Designing a minibinder for a type III secretion system chaperone

The target is a type III secretion system chaperone from Hyphomicrobiales: MPTATYLALIKEMGAHIGLPDMEADEGGYLAITLEKLTLHLQYDEEEDEVALFARLGEVEEDRTEAIYAMLLGANLFWQGTRGATLAIEPSGGSVFFMDRRALPVLRADSLVSWIERFHEMAAYWSNRLAVANEGGPIGVADDEISIPTSDRQTYTISPSFIRG

The starting binder, our first parent sequence, is: MKSTQIVFMVGGELYVIDADTFKDPDELLEELLAIDDFSDEDREELKDIVAAIEAEEDFDLYDKYKGR

A model of the two together, with the target as the first chain:
Amino acid sequence: MPTATYLALIKEMGAHIGLPDMEADEGGYLAITLEKLTLHLQYDEEEDEVALFARLGEVEEDRTEAIYAMLLGANLFWQGTRGATLAIEPSGGSVFFMDRRALPVLRADSLVSWIERFHEMAAYWSNRLAVANEGGPIGVADDEISIPTSDRQTYTISPSFIRG
Amino acid sequence: MKSTQIVFMVGGELYVIDADTFKDPDELLEELLAIDDFSDEDREELKDIVAAIEAEEDFDLYDKYKGR
């Protein structure tokens, strides 16, 4: 039943954004590639949750201490992540941006909004990571993340998803 | 993974493809370009989309680390 609820939610979201044939696979997975990032949606049956995550890139070995500090600082009380989490793969390679929601609190419109806001932050951190890997300023990312007003680098998904 | 859909947006319009088109980046780009008559700007967006899709080599990572 919870799996059926999730599959129906994905179909409802698809209809909401003009893709009535959109569906998750039999394992509860769907990929959404926007601009330069692939967003992953995965239903977790054990927790009755939807995981939303993206790989942002790799960390240059000669800059790991500074970059890890930047990522951990952004996680502190979620001040730089809008409630999501930055993490590293245990092998020390990839940086992930991750969030989750309980299935019962999601509706088609809130799922779209969640994906939109998640993508905005993922794209920001992907760019921030790329700049940091090339030797660029690391402390500047904290200032950019703390921008409190209108979203300066907003990727509006909801209205622009529905075209055609 | 061969039944996985990839949703993407180019030129403000949404499209769906089957993930088994991941065979080769040049083949993927050719398949995407065949979907519609894209403008030059949209063709550049498609290159970014192909690069993003190509970067995803393993889609079972969640299961790998969850509960382990």

All structures and binding effects described here are computed rather than measured, and may be mistaken.

The first mutant combines I6Q and V7F in the binder's first strand. I6 only grazes the target, while V7 lies against target L19, M22 and I32 and forms backbone hydrogen bonds with A31 and T33. The pair is expected to weaken the complex and is discarded. No reliable bound structure emerges, so we can only suppose that phenylalanine crowds the valine's site or that glutamine supports the strand less well.

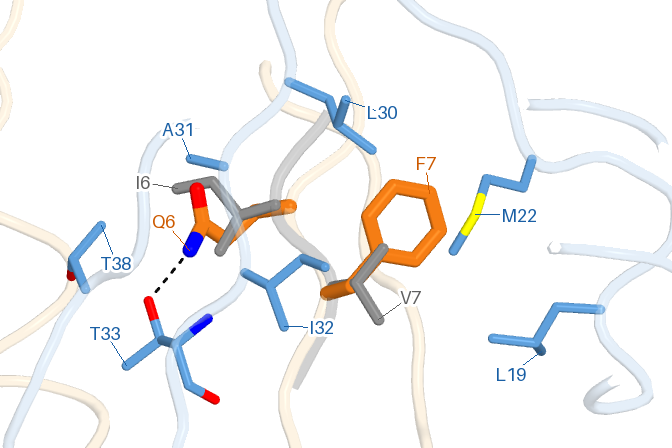
I6Q and V7F near target L19, M22 and A31 to T33, with old side chains gray, new ones orange and target residues blue. Throughout, dashed lines are the polar contacts of just the one model drawn; the description keeps to bonds found in a majority of the models.

Next, V7G removes the same valine's side chain, and G12S alters a binder loop that brushes target S160. Predicted binding deteriorates, and the parent sequence stays. Again the binder cannot be placed with confidence. Glycine offers no hydrophobic side chain and makes strands more flexible, so V7G is the likelier cause, though it is not tested alone.

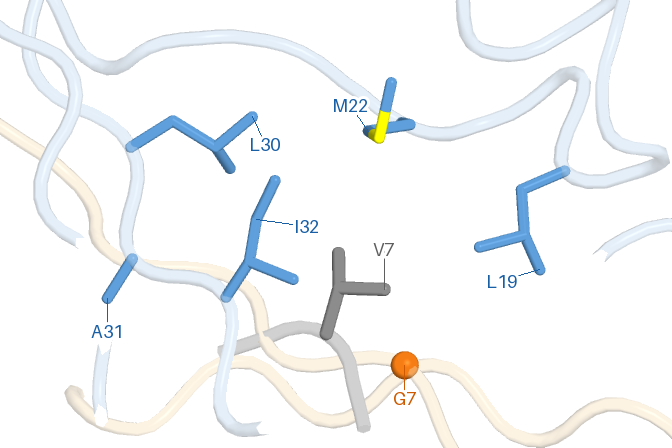
V7G, laid onto the parent's pose, beside target L19, M22 and I32.

F8V and L14N affect neighboring binder strands, where F8 rests on target T33 and L14 touches target I17, L19 and F161. Against the parent sequence, this mutant is predicted to bind more weakly and is set aside. Without a trustworthy structure, contacts cannot explain the loss or assign it to either substitution.

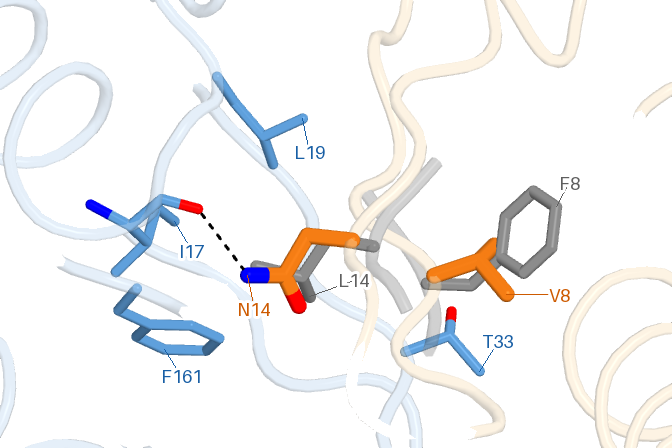
F8V and L14N with target I17, L19, T33 and F161.

T4A replaces a first-strand threonine that hydrogen bonds to target D25 and touches Y29, while E56S shortens a loop glutamate that lies against target T38 and hydrogen bonds to H40. With these substitutions, the complex is predicted to form about as readily, and the parent sequence is retained. Binder A4 still touches target Y29, and binder S56 hydrogen bonds to target T38, which may offset the lost polar contacts.

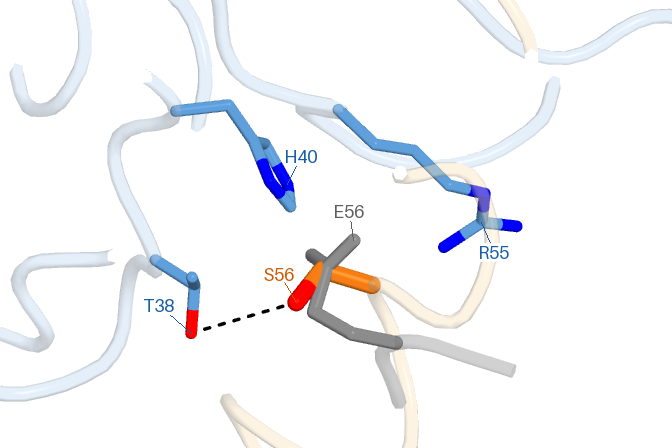
E56S beside target T38, H40 and R55.

L14F enlarges the binder leucine facing target I17, L19 and F161. It comes with Y65D in the third helix, where the tyrosine hydrogen bonds to target E89 and touches P90. This form is expected to grip the target about as tightly and is not adopted. Binder F14 additionally reaches target L34, but binder D65 makes no steady contact. A gain and a loss may cancel, or both may matter little.

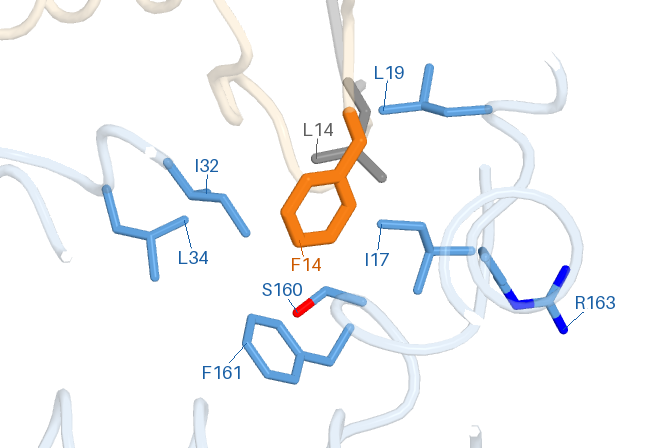
L14F among target I17, L19, L34 and F161.

Q5R and V16Q lie in the binder's first and second strands. Q5 hydrogen bonds to the target backbone at D21 and E23 and touches M22, whereas V16 scarcely reaches target L19. Predicted binding by this mutant surpasses that of the parent sequence, and it becomes the new parent. Binder R5 forms a salt bridge with target E23, hydrogen bonds to the backbone of A24 and lies against D25. Meanwhile, binder Q16 takes over the side-chain contacts that Q5 made. The substitutions appear to cooperate, with arginine complementing an acidic target loop while the new glutamine keeps that loop's backbone engaged.

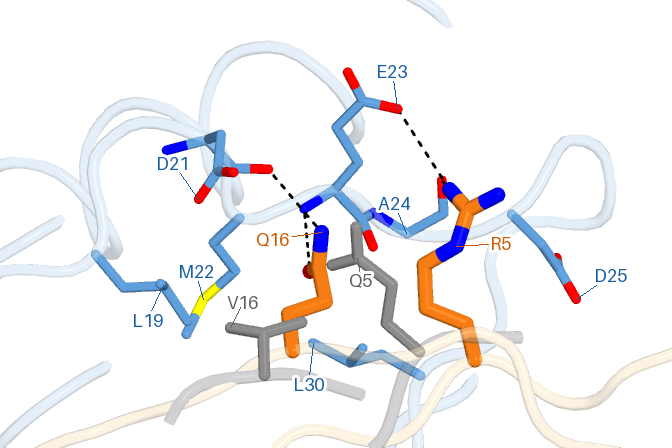
Q5R and V16Q along target D21 to D25.

A52N changes a second-helix alanine that sits against target K36 and L37, its backbone hydrogen bonded to T38. Its partner, E57D, changes a loop residue with no lasting target contact. Together they are expected to weaken the complex, so neither is kept. Binder N52 retains the backbone bond but loses target L37, and nearby binder D48 and I49 lose their contacts with target K36 and T33. The larger side chain may keep the helix from seating closely.

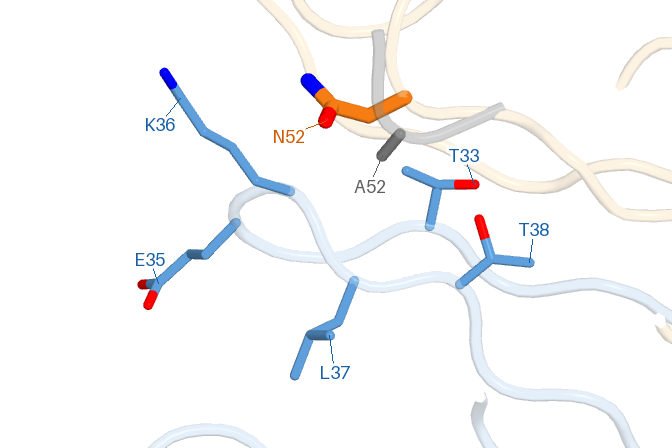
A52N beside target K36, L37 and T38.

In the same helix, D48T and A52Y replace binder residues that both touch target K36. Modelled binding deteriorates, and the parent sequence stands. Binder T48 has no steady contact, while Y52 meets target E35 and K36 but gives up L37 and the backbone bond to T38. Bulk at position 52 is again a plausible cause, as is removing a negative charge beside a lysine.

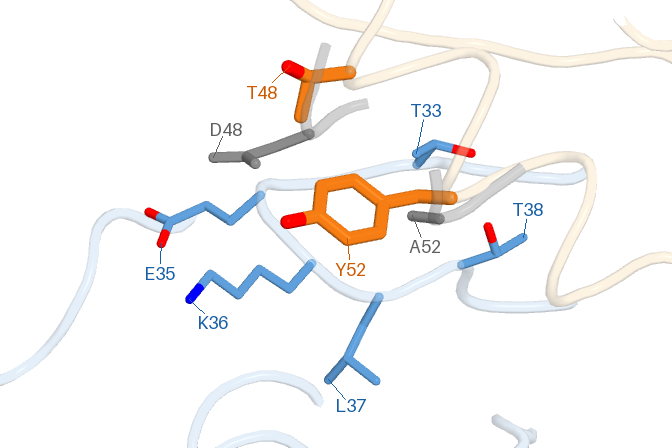
D48T and A52Y near target E35 to T38.

E56K reverses the charge of the binder glutamate at target T38 and H40, and L61S replaces a third-helix leucine resting on target F96. Compared with the parent sequence, predicted binding is far weaker, and the mutant is dropped. Binder K56 finds no steady partner, and neighboring F59 loses target H40. Binder S61 still touches target F96 and gains a hydrogen bond to E89. The lysine may unsettle its loop, and serine probably covers an aromatic ring less well than leucine.

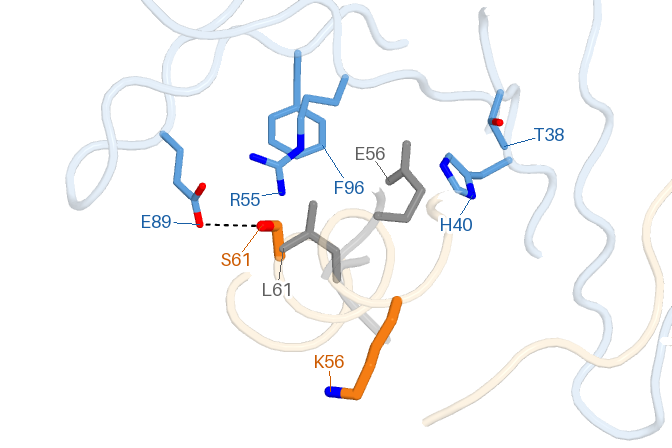
E56K and L61S with target T38, H40, E89 and F96.

M9R is now paired with L14N. In the parent sequence, first-strand M9 touches target L34, and L14 touches target I17 and L19. Upon these substitutions, the complex is predicted to form more readily, and both are carried forward. Binder R9 still lies against target L34, while N14 keeps target L19 and adds a hydrogen bond to the backbone of I17. That bond may help anchor the second strand. L14N also appeared in the unsuccessful mutant with F8V, which casts suspicion on F8V, although the parent has changed since then.

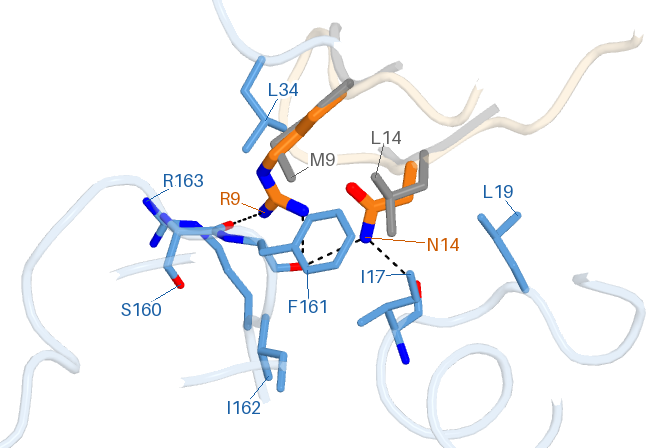
M9R and L14N with target I17, L19, L34 and F161.

D48E lengthens the binder aspartate beside target K36. With it, Y62A removes a third-helix ring that covers target Q42, A51 and F53 and hydrogen bonds to D44. This form is expected to hold the target less tightly and is not kept. Binder E48 still touches target K36, but A62 only grazes target Q42, while binder Y65 shifts toward target D44 and A51. Either the lost aromatic packing or the longer acid could be responsible.

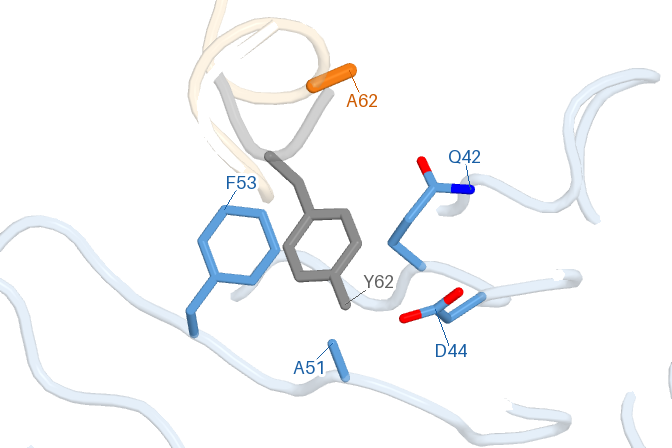
Y62A facing target Q42, D44, A51 and F53.

Another mutant removes the same ring through Y62A, this time with S39T, at a binder loop position without steady target contact. Its predicted binding resembles that of the parent sequence, which remains in place. Binder A62 touches target Y29, and binder Y65 takes over the hydrogen bond to target D44. A neighbor can apparently compensate for the missing tyrosine, suggesting that D48E contributed to the previous loss.

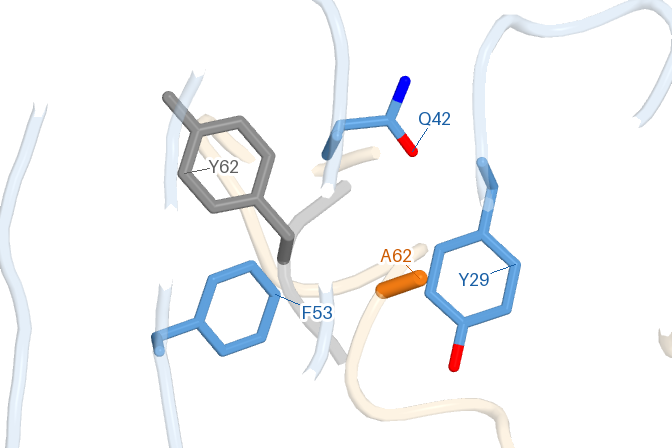
Y62A, with the parent binder laid onto the new pose, near target Y29, Q42 and F53.

R9A trims the binder arginine on target L34, and E56M replaces the glutamate that hydrogen bonds to target H40. The pair is expected to weaken the complex and is discarded. Binder A9 now touches target I162, M56 leaves target T38 and H40 for A31, and binder Y62 loses target D44. Methionine cannot replace the hydrogen bonds that glutamate or serine made here, which may matter, though shortening residue 9 could also contribute.

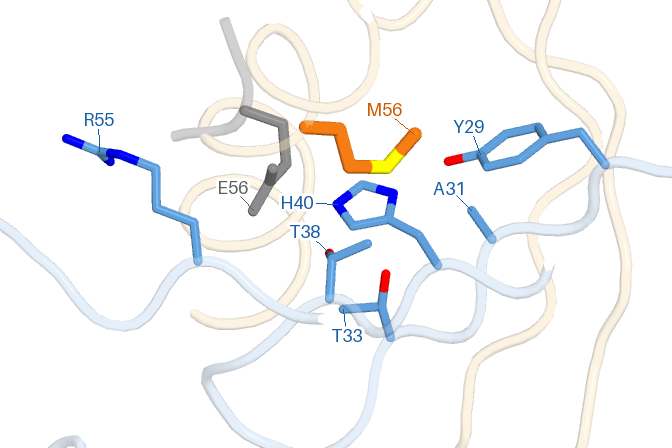
E56M near target A31, T38 and H40.

R5L replaces the binder arginine paired with target E23, while D48W puts a large ring in place of the aspartate at target K36. Predicted binding deteriorates sharply, and the parent sequence is retained. Binder L5 still lies along target E23 to D25, but without the salt bridge or the hydrogen bond to A24. Binder W48 reaches target T33 as well as K36, while binder F8 loses T33. Nonpolar contact seems a poor substitute for charge pairing at the acidic loop, and the tryptophan may also displace useful packing.

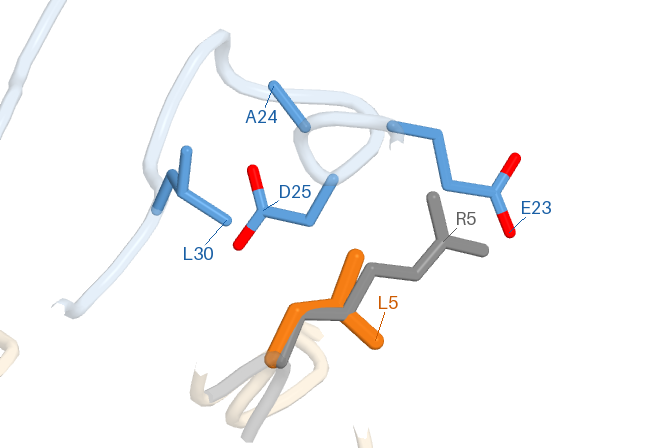
R5L beside target E23, A24 and D25.

N14L restores the original leucine in place of the asparagine bonded to the backbone of target I17, and D48E again lengthens the acid at target K36. Relative to the parent sequence, computed binding is far weaker, so neither is adopted. Binder L14 touches target I17 without a hydrogen bond. Binder E48 gains a salt bridge with target K36, yet binder F8 and I49 both lose target T33. The new salt bridge apparently cannot repay the lost backbone bond and packing.

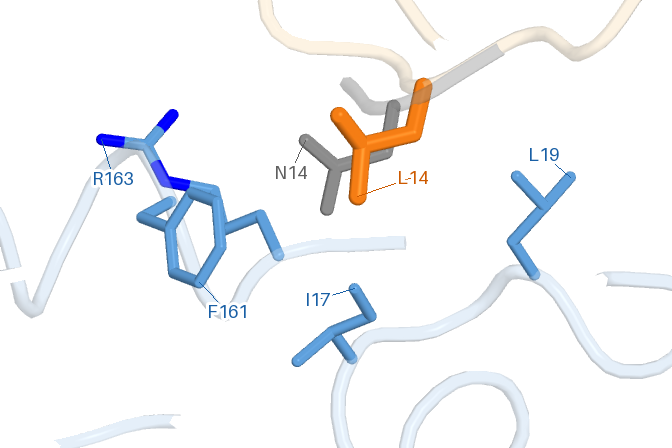
N14L with target I17, L19 and F161.

T4A returns alongside Y65F. Binder T4 now only touches target Y29, while Y65 hydrogen bonds to target E89 and touches P90. With these substitutions, the complex is predicted to form more readily, and this mutant becomes the parent sequence. Binder A4 has no steady contact and F65 merely rests on target E89, so the local contacts do not explain the gain. It may arise indirectly, since binder F59 now reaches target A31 and binder R68 forms a salt bridge with target D44.

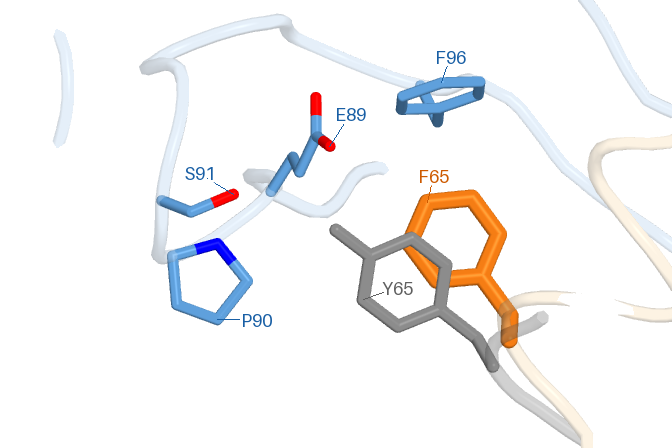
Y65F near target E89, P90 and F96.

I6L alters the binder isoleucine resting on target A31, and A52M enlarges the alanine seated at target K36, L37 and T38. This form is expected to grip the target far less tightly and is rejected. Binder L6 keeps its contact, but M52 lies across target T33, E35 and K36 without the backbone bond to T38. Binder F8 and I49 lose target T33, and binder D48 loses target K36. As with asparagine and tyrosine, a larger residue at 52 probably displaces the helix, though I6L may share the cost.

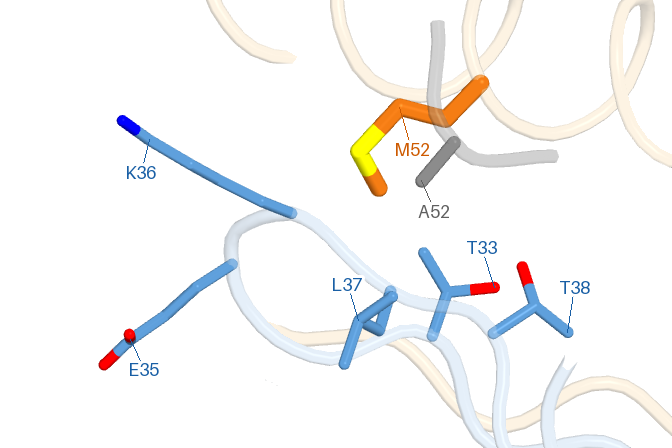
A52M beside target T33, E35, K36 and T38.

The best design overall carries T4A, Q5R, M9R, L14N, V16Q and Y65F. It has a confidently modelled interface and is predicted to bind far better than the starting binder. Its sequence is: MKSARIVFRVGGENYQIDADTFKDPDELLEELLAIDDFSDEDREELKDIVAAIEAEEDFDLYDKFKGR

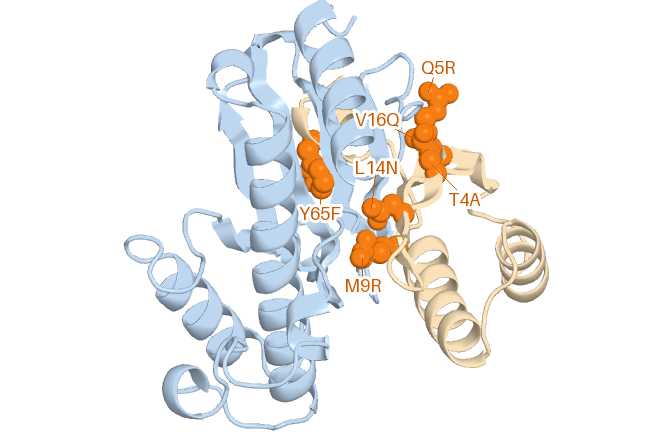
The final complex, with the target pale blue, the binder pale orange and side chains that differ from the start as orange spheres.

The predictions favor a binder whose first strand pairs, through the backbone of residues 5 and 7, with target A31 and T33. Valine at binder position 7 suits the hydrophobic patch of target L19, M22, L30 and I32, and mutants carrying glycine or phenylalanine there fare worse. Binder I6 and F8 supply flanking contacts. Around this core, the favored side chains are polar ones with specific partners: arginine at 5 for target E23, glutamine at 16 for that residue's backbone, and asparagine at 14 for the backbone of target I17. A long side chain at 9 reaches target L34 or, in the final design, F161.

In the binder's second helix, the predictions favor alanine at 52 and aspartate at 48, with I49 and I53 against target T33. Binder position 56 appears to want glutamate or serine, able to hydrogen bond to target H40 or T38. Binder F59, L61, Y62 and F65 provide hydrophobic and aromatic cover, although the loss of Y62 can be tolerated, and R68 meets the acidic target residues D44 and E46. Because the substitutions come in pairs, these individual preferences remain inferences. They argue against enlarging binder residue 52, replacing the hydrogen-bonding side chains at 5, 14 and 56 with nonpolar ones, placing lysine at 56, or gaining a contact at 48 at the expense of packing on target T33.